Mutating a minibinder against a Fur family regulator

The target is a Fur family transcriptional regulator from Bacteroidota.

Target sequence, possibly one domain of the protein: MTTNERLERLLINKGIRPTALRILIFRTLQEKENALSLADLEAELKTVDKSTIYRTLSVLLQHTLIHSIDDGEGITKYGACPDGCTCNAAEHSGFSDLHLHFTCEHCHRTYCFRGMPVPKVNVPEGFQIHSANYMLMGLCPECEKYKH

Starting binder sequence: MSLRNLFTLFEILRLLLEGEPKAPKRARELFKKAERNMEEMIRSGYKNEEESKERIAELLLEGFQILDAFMERKAQ

Predicted starting complex, target first:
């Protein structure tokens, strides 16, 4: 089964009709180690207009195939999970969409650190948690070598 | 756009058209044009790669837009 055939079936299993742009945008997000802004996607996919990208992202967000974060610098960025990831919407109170993120203050890339533990947080009774974000700010290894 | 992304677009459009017998003729025509341009680029040894990639990408993305609009109407 090819990668595109796997993605088509993944979308179907999530209740999404697999259109070409949904597959393309999701695959683009999957192939990057870092989360991408709308502007990043616009630059990557030059001939696809911004509103079309945004609407596609909205569908992917709604069906929990991707997540959005504030990058710590006021920019919304989007990250995909790999096939079979634990980002499925089966868990609500267990921070199932909780991810460790790191934004480099020099190059402004936002990395998604999958599989790394994040601190557990117990909230008072009666509070219902729907999502959380653990954001680190600093310099990535490549930008650390350019510090002066 | 990288050649990798371009070939990915090509394969996605092929996959979706093969799975949709009722797809609009214009989407199939755009795919065939993109295929011919891809073959010409390869035959030339990628002589005008950047210009060819842009032309192929425009054809593929127009085909996607037409097919996606068709699929949205079908789902309603």
């Amino acid at each position: 089964m090819t990668t595109n055939e796997r993605l088509e079936r993944l979308l179907i299993n999530k209740g999404i009709r697999p259109t070409a742009l949904r597959i393309l945008i999701f695959r683009t997000l999957q192939e990057k180690e870092n989360a991408l802004s709308l502007a990043d996607l616009e630059a990557e996919l030059k001939t696809v207009d911004k509103s079309t990208i945004y609407r596609t992202l909205s569908v992917l967000l709604q069906h929990t195939l991707i997540h959005s974060i504030d990058d710590g610098e006021g920019i919304t960025k989007y990250g995909a999970c790999p096939d079979g990831c634990t980002c499925n919407a089966a868990e609500h109170s267990g921070f199932s969409d909780l991810h460790l993120h790191f934004t480099c203050e020099h190059c402004h890339r936002t990395y998604c650190f999958r599989g790394m533990p994040v601190p557990k947080v117990n909230v008072p009774e009666g509070f219902q948690i729907h999502s959380a974000n653990y954001m680190l700010m600093g310099l990535c290894p490549e930008c650390e070598k350019y510090k002066h | 756009m990288s050649l990798r992304n371009l070939f990915t677009l090509f394969e996605i459009l092929r996959l979706l058209l093969e799975g949709e017998p009722k797809a609009p003729k214009r989407a199939r025509e755009l795919f065939k044009k993109a295929e011919r341009n891809m073959e010409e680029m390869i035959r030339s040894g990628y002589k005008n790669e950047e210009e060819s990639k842009e032309r192929i990408a425009e054809l593929l993305l127009e085909g996607f837009q037409i097919l996606d609009a068709f699929m949205e109407r079908k789902a309603q």

All structures and binding effects here are computed rather than measured, and only experiments could confirm them.

The first step is M71N, in the binder's third helix, where the methionine rests against target R17. M71N is predicted to render the binder neither more nor less potent at binding the target, so the starting design stays. The asparagine still touches R17, which suggests that this contact does not need a long, greasy side chain. Elsewhere, binder E11 meets target N4 and binder A57 meets target T47, while binder T8 leaves target R27.

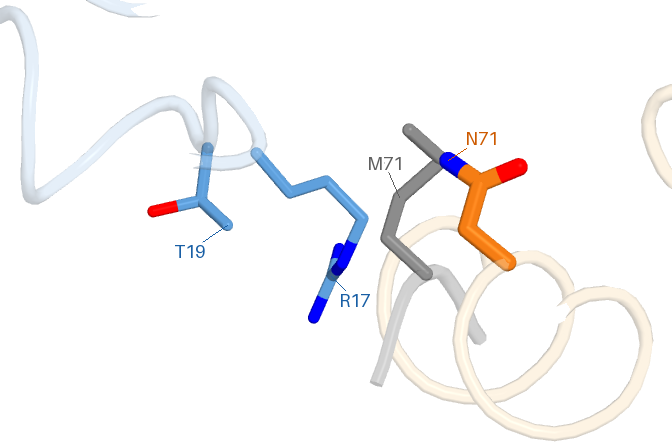
M71N beside target R17 and T19, with the old side chain in gray, the new one in orange and target residues in blue. Here and below, any dashes link polar atoms that lie close in one sampled model; a bond that most other predictions lack is treated as absent in the text.

One turn along the helix, A75Q lengthens an alanine that also lies against target R17. The change is computed to be neutral for binding and is not kept. The glutamine only grazes R17, while binder E72 gains a salt bridge to that arginine. The two shifts may roughly cancel.

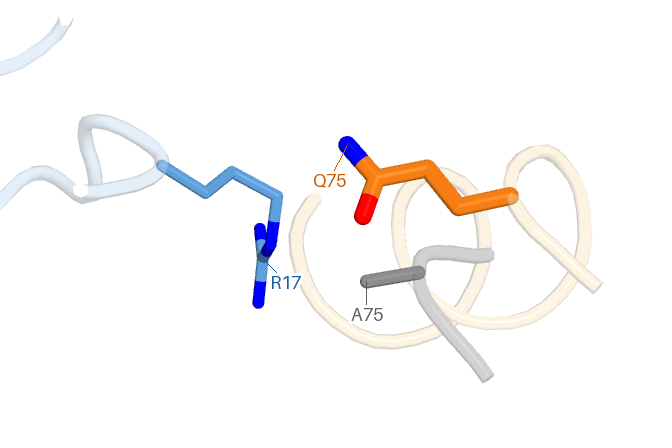
A75Q with target R17.

E58L replaces a glutamate earlier in the third helix that just brushes target T47. If you make E58L in this binder, predicted binding goes up, and the variant becomes the best design so far. The leucine has no steady target contact, so any benefit is probably indirect: leucine favors a helix, and removing the charge may help its neighbors settle. Binder A57 now reaches target T47, binder L61 reaches target L21, and binder F64 takes over from binder D68 in packing against target T19.

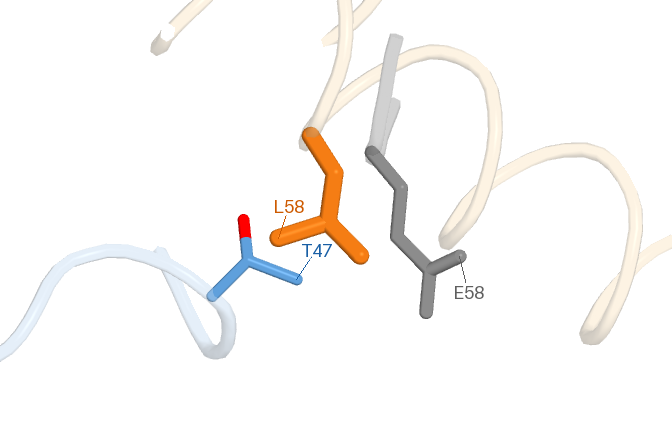
E58L with target T47.

With E58L carried forward, D68E adds a methylene group to a third-helix aspartate that forms a salt bridge with target R17. The variant shows a large loss of predicted affinity, and D68 stays. No reliable bound structure emerges, so the new contacts are unknown. Since the charge is unchanged, the likely cause is the length of the side chain.

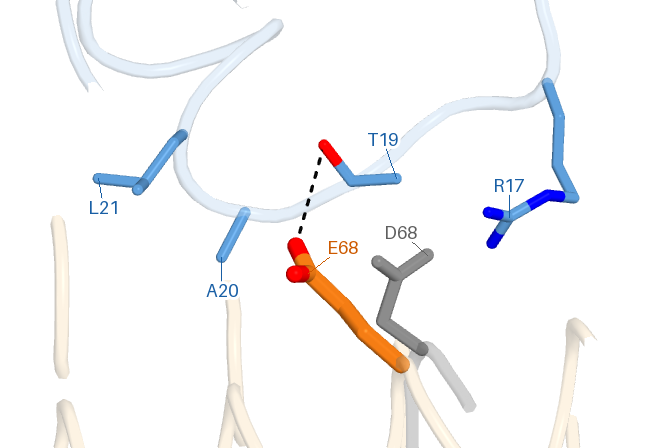
D68E with target R17, T19, A20 and L21.

In the binder's first helix, I12L alters an isoleucine nestled among target N4, A20, I23 and L24. The change seems to hurt badly in the prediction and is dropped. The variant cannot be placed on the target with confidence. Leucine has the same volume as isoleucine but branches one carbon farther out, so this mostly hydrophobic patch probably selects for shape as well as greasiness.

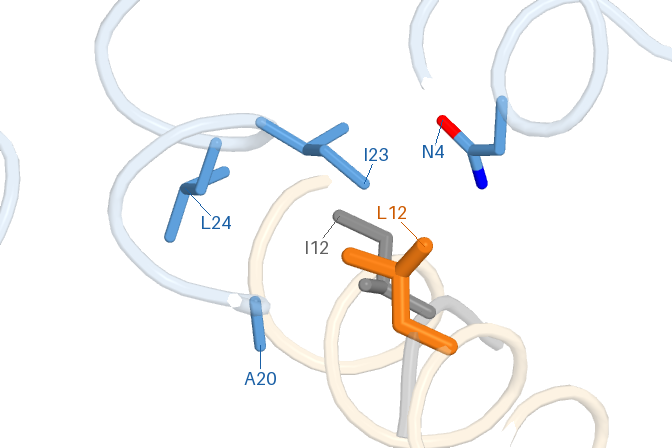
I12L among target N4, A20, I23 and L24.

N5D turns a first-helix amide into an acid. The asparagine touches target L24 and hydrogen bonds to both the backbone and the side chain of target E44. N5D seems to diminish predicted affinity sharply, so N5 stays. The bound arrangement is uncertain, but chemistry offers a reason: aspartate cannot donate hydrogen bonds as the amide does, and it would set a negative charge beside E44.

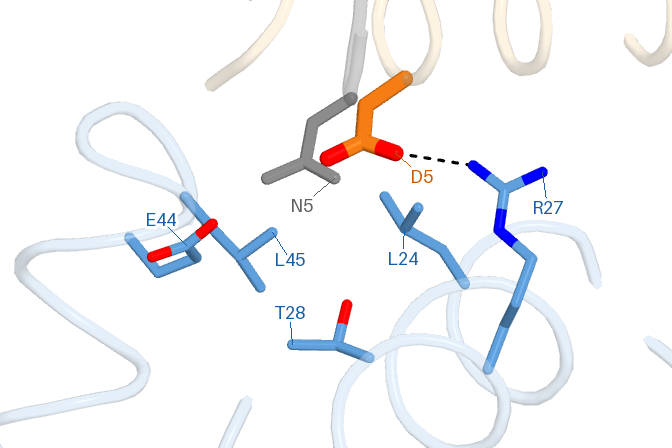
N5D with target L24, R27, T28, E44 and L45.

M1I changes the binder's first residue, which sits in a loop and leans on target L45. M1I is predicted to render the binder far less potent at binding the target, and it is set aside. There is no dependable model of the new contacts. One possibility is that the slender, flexible methionine reaches L45 in a way that a shorter, branched side chain cannot.

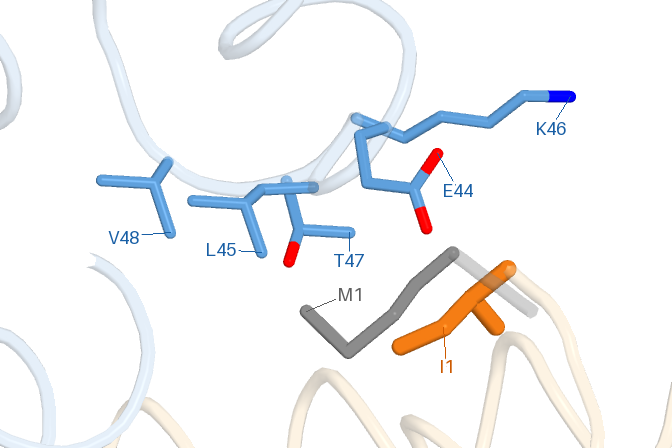
M1I beside target residues E44 through V48.

L9V shortens a first-helix leucine that lies against target L24. The change hurts modelled binding, and the leucine is retained. The variant's position on the target is unresolved. Valine may fall short of L24, and its branching next to the backbone also makes it less comfortable in a helix.

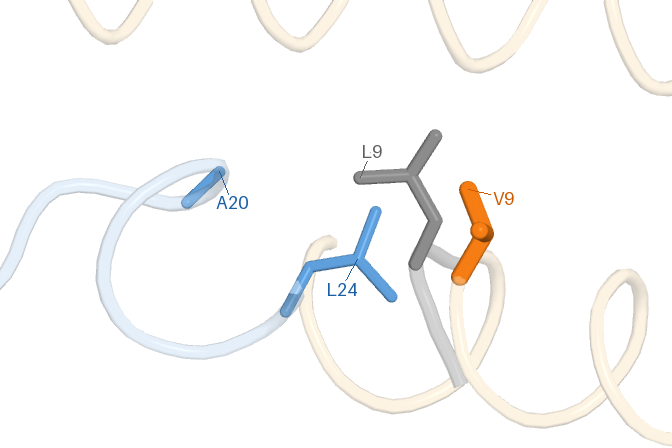
L9V with target A20 and L24.

Next door, T8M puts a long, nonpolar side chain in place of a threonine that also touches target L24. If you make T8M, predicted binding goes down steeply, so T8 stays. No trustworthy complex is obtained. Although methionine is a good chemical match for leucine, the space between the binder and target helices may be too tight for it here.

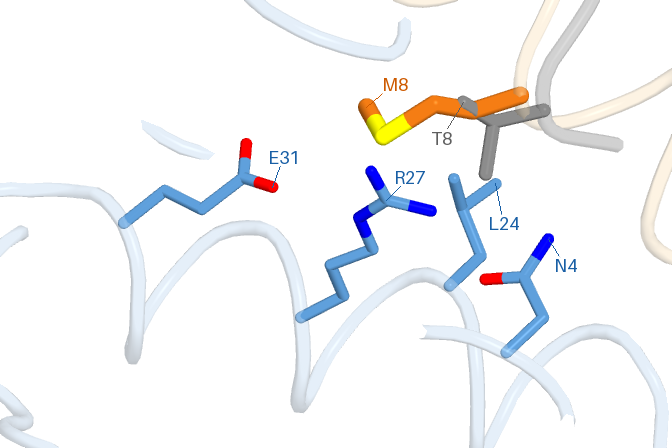
T8M with target N4, L24, R27 and E31.

Back in the third helix, L61F brings an aromatic ring to a position where leucine contacts target L21, T47 and V48. This variant gives a large predicted affinity loss and is discarded. Its contacts cannot be read with confidence. Both side chains are hydrophobic, so the likely difficulty is fitting a broad, rigid ring into the leucine's space.

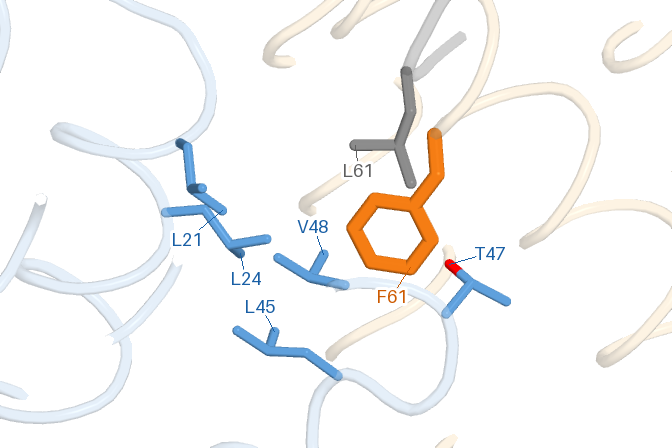
L61F with target L21, L24, L45, T47 and V48.

N5Q returns to the binder asparagine that hydrogen bonds to target E44, keeping the amide and extending it by one carbon. The change seems to hurt predicted binding greatly and is not kept. Its binding mode remains unclear. Taken with N5D, the result suggests that position 5 needs a hydrogen bond donor held at just the distance asparagine provides.

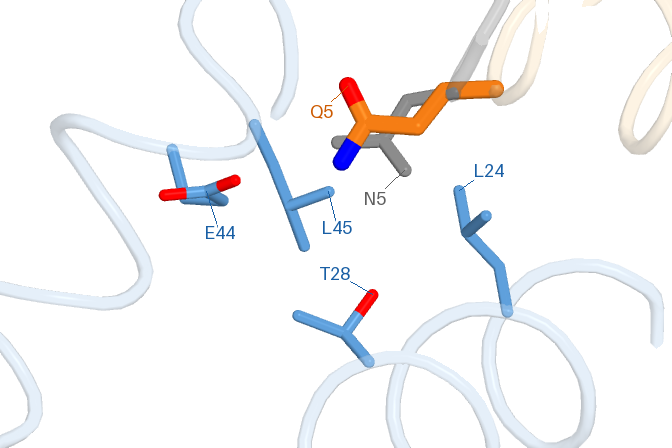
N5Q with target L24, T28, E44 and L45.

L61D tries a small, charged residue where the binder's leucine meets target L21, T47 and V48. L61D seems to diminish computed affinity severely, and L61 stays. The variant has no convincing placement on the target. Aspartate would probably give up hydrophobic packing and shed water without finding a charged partner. With L61F, this points to a site suited to a medium-sized aliphatic side chain.

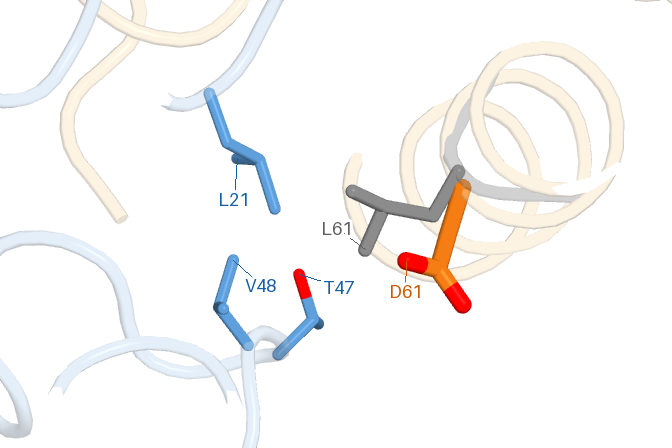
L61D laid onto the earlier design's pose, with target L21, T47 and V48.

M1L offers leucine, a common stand-in for methionine, at the binder's contact with target L45. M1L is expected to render the binder less potent at binding, though the drop is smaller than with M1I, and the methionine stays. The new contacts are again uncertain. Leucine may preserve some of the packing, but hydrophobic character alone appears insufficient.

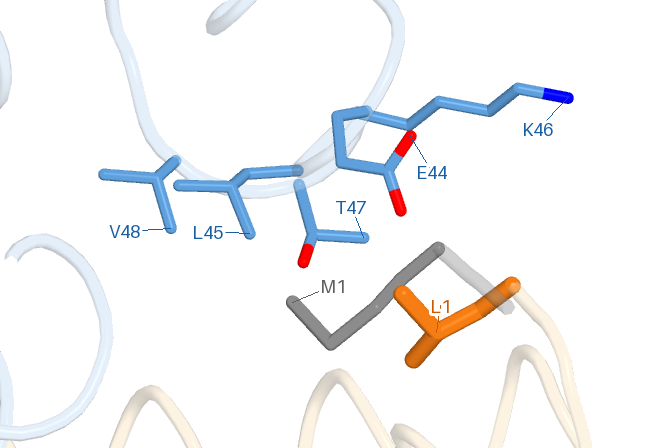
M1L beside target residues E44 through V48.

M1N swaps that same methionine, resting on target L45, for a short polar residue. The change hurts predicted binding badly and is dropped. No well-defined complex results. Asparagine has neither the reach nor the nonpolar surface of methionine, and the substitutions tried here are consistent with both properties mattering.

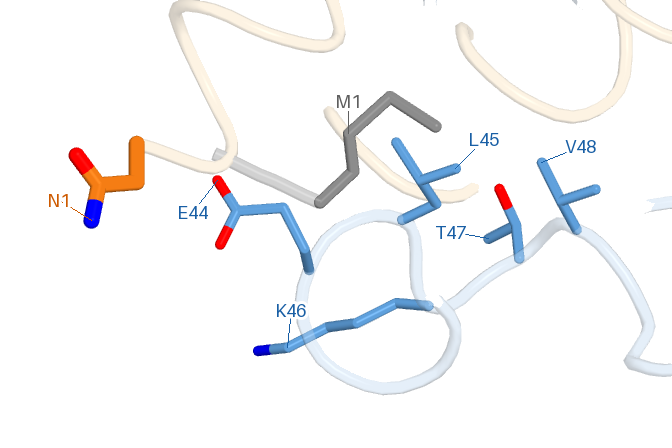
M1N laid onto the earlier design's pose, beside target residues E44 through V48.

F64R places a positive charge in the binder's third helix, where phenylalanine covers target T19, A20 and L21. If you make F64R, modelled binding falls a long way, so the mutation is not kept. The arginine's contacts cannot be established. These target residues lie where a loop turns into the start of a helix, and the partial positive charge at such a helix end, along with nearby target R17, may repel arginine.

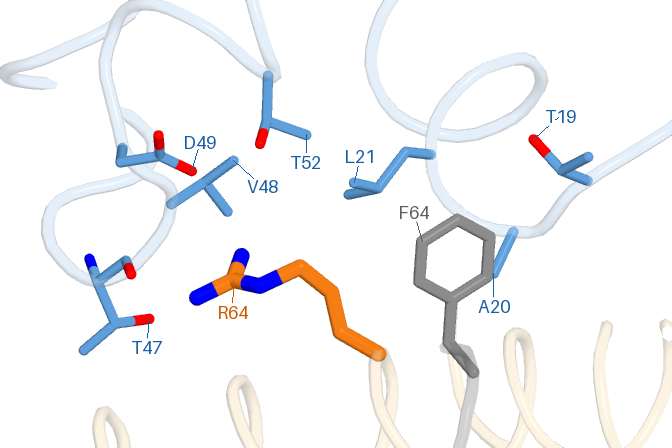
F64R laid onto the earlier design's pose, with target residues including T19, A20, L21 and D49.

E72P replaces a third-helix glutamate that lies against target R17 and forms a salt bridge with it. The variant suffers a large loss of predicted affinity, and E72 stays. There is no reliable structure to inspect. Proline removes the charge and also lacks the backbone NH that a helix needs, so the lost salt bridge, a distorted helix or both could be responsible.

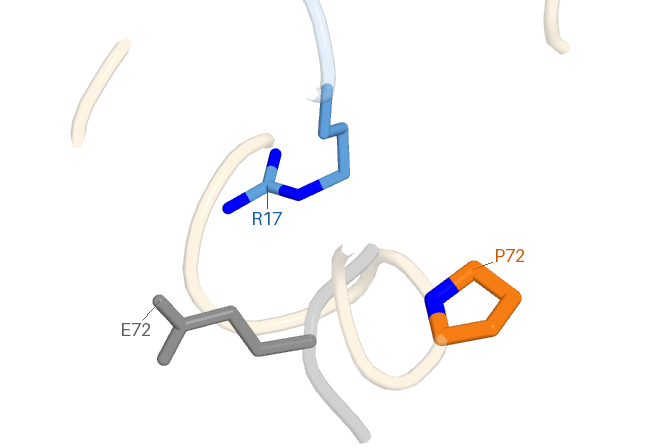
E72P laid onto the earlier design's pose, with target R17.

S2M enlarges a serine in the binder's opening loop that makes only glancing contact with target E44. In the prediction the change seems to hurt, and the serine is retained. The variant's placement is uncertain, and so faint a contact does not explain the result. Serine often caps the start of a helix, a role that methionine would fill poorly.

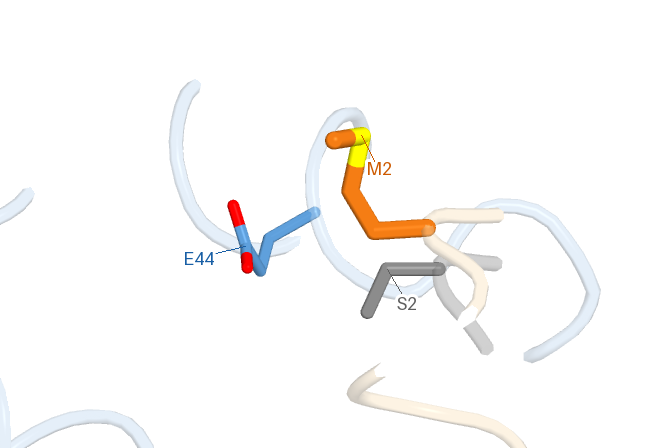
S2M with target E44.

L15M exchanges a first-helix leucine touching target E5 for a longer, unbranched side chain. L15M seems to enhance predicted affinity greatly, and it joins E58L in the best design so far. The methionine keeps the contact with target E5 and adds target N4 and E8. These residues are polar, but their side chains have nonpolar stems, and a flexible methionine can probably lie along them more closely than leucine can.

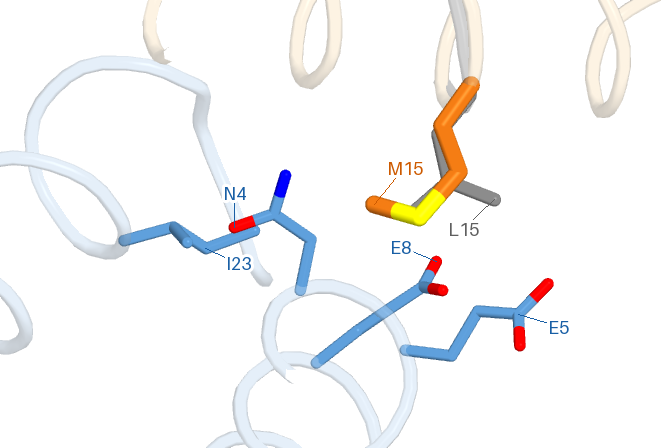
L15M with target N4, E5, E8 and I23.

On that background, F64D puts a small acid in place of the binder's ring over target T19, A20 and L21. F64D is predicted to render the binder more potent at binding the target, and it is kept. The aspartate still touches T19 and A20 and now hydrogen bonds to the backbone of A20 and L21. Backbone NH groups in the first turn of a helix lack partners within it, so the carboxylate probably caps the target helix, which would also explain why arginine fares so differently. Elsewhere, binder L9 gains contact with target A20, binder L16 with target E8, and binder D68 with target T19.

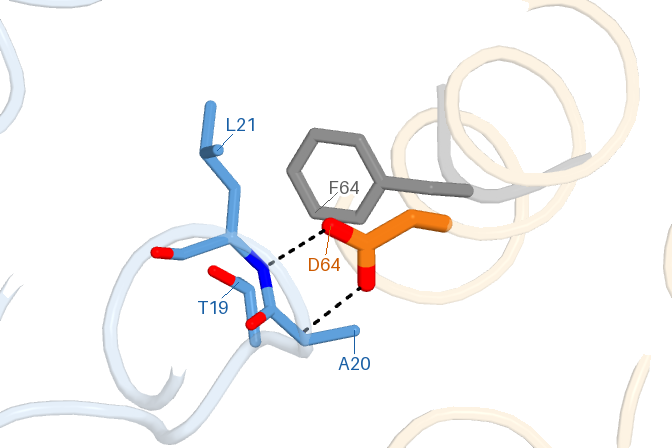
F64D with target T19, A20 and L21.

The best design overall carries L15M, E58L and F64D. It is predicted to bind far better than the starting design, and its interface is modelled with confidence.

Final binder sequence: MSLRNLFTLFEILRMLLEGEPKAPKRARELFKKAERNMEEMIRSGYKNEEESKERIALLLLEGDQILDAFMERKAQ

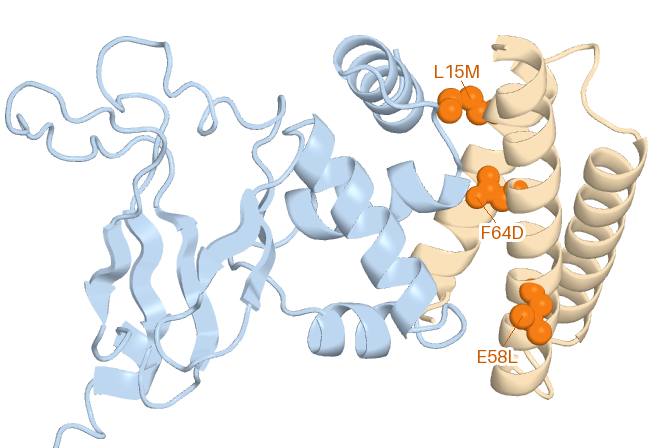
The whole final complex, with the target in pale blue, the binder in pale orange and the side chains changed by L15M, E58L and F64D as orange spheres.

The predictions favor a binder whose first helix fits closely against target A20, I23 and L24. That means isoleucine at binder position 12, leucine at 9 and the compact threonine at 8. At one end of this stretch, methionine at 15 spreads across target N4, E5 and E8. At the other, asparagine at 5 hydrogen bonds to target E44 and methionine at 1 reaches target L45, with serine preferred to methionine at 2. Binder R4 pairs with target E31, and binder L16 touches target E8, T19 and A20, though neither position is varied here.

In the third helix, the predictions favor aspartate at 64 for the backbone of target A20 and L21, and aspartate at 68 for target R17. Leucines at 58 and 61 suit the target loop holding T47 and V48, while binder positions 71 and 75 tolerate the polar replacements tried. The changes to avoid are a positive charge at 64, an acid at 5 or 61, extra bulk at 8 or 61, and proline at 72. Even conservative swaps at binder positions 1, 5, 9, 12 and 68 lower predicted binding, so this target appears to care about side chain length and branching as well as chemical class.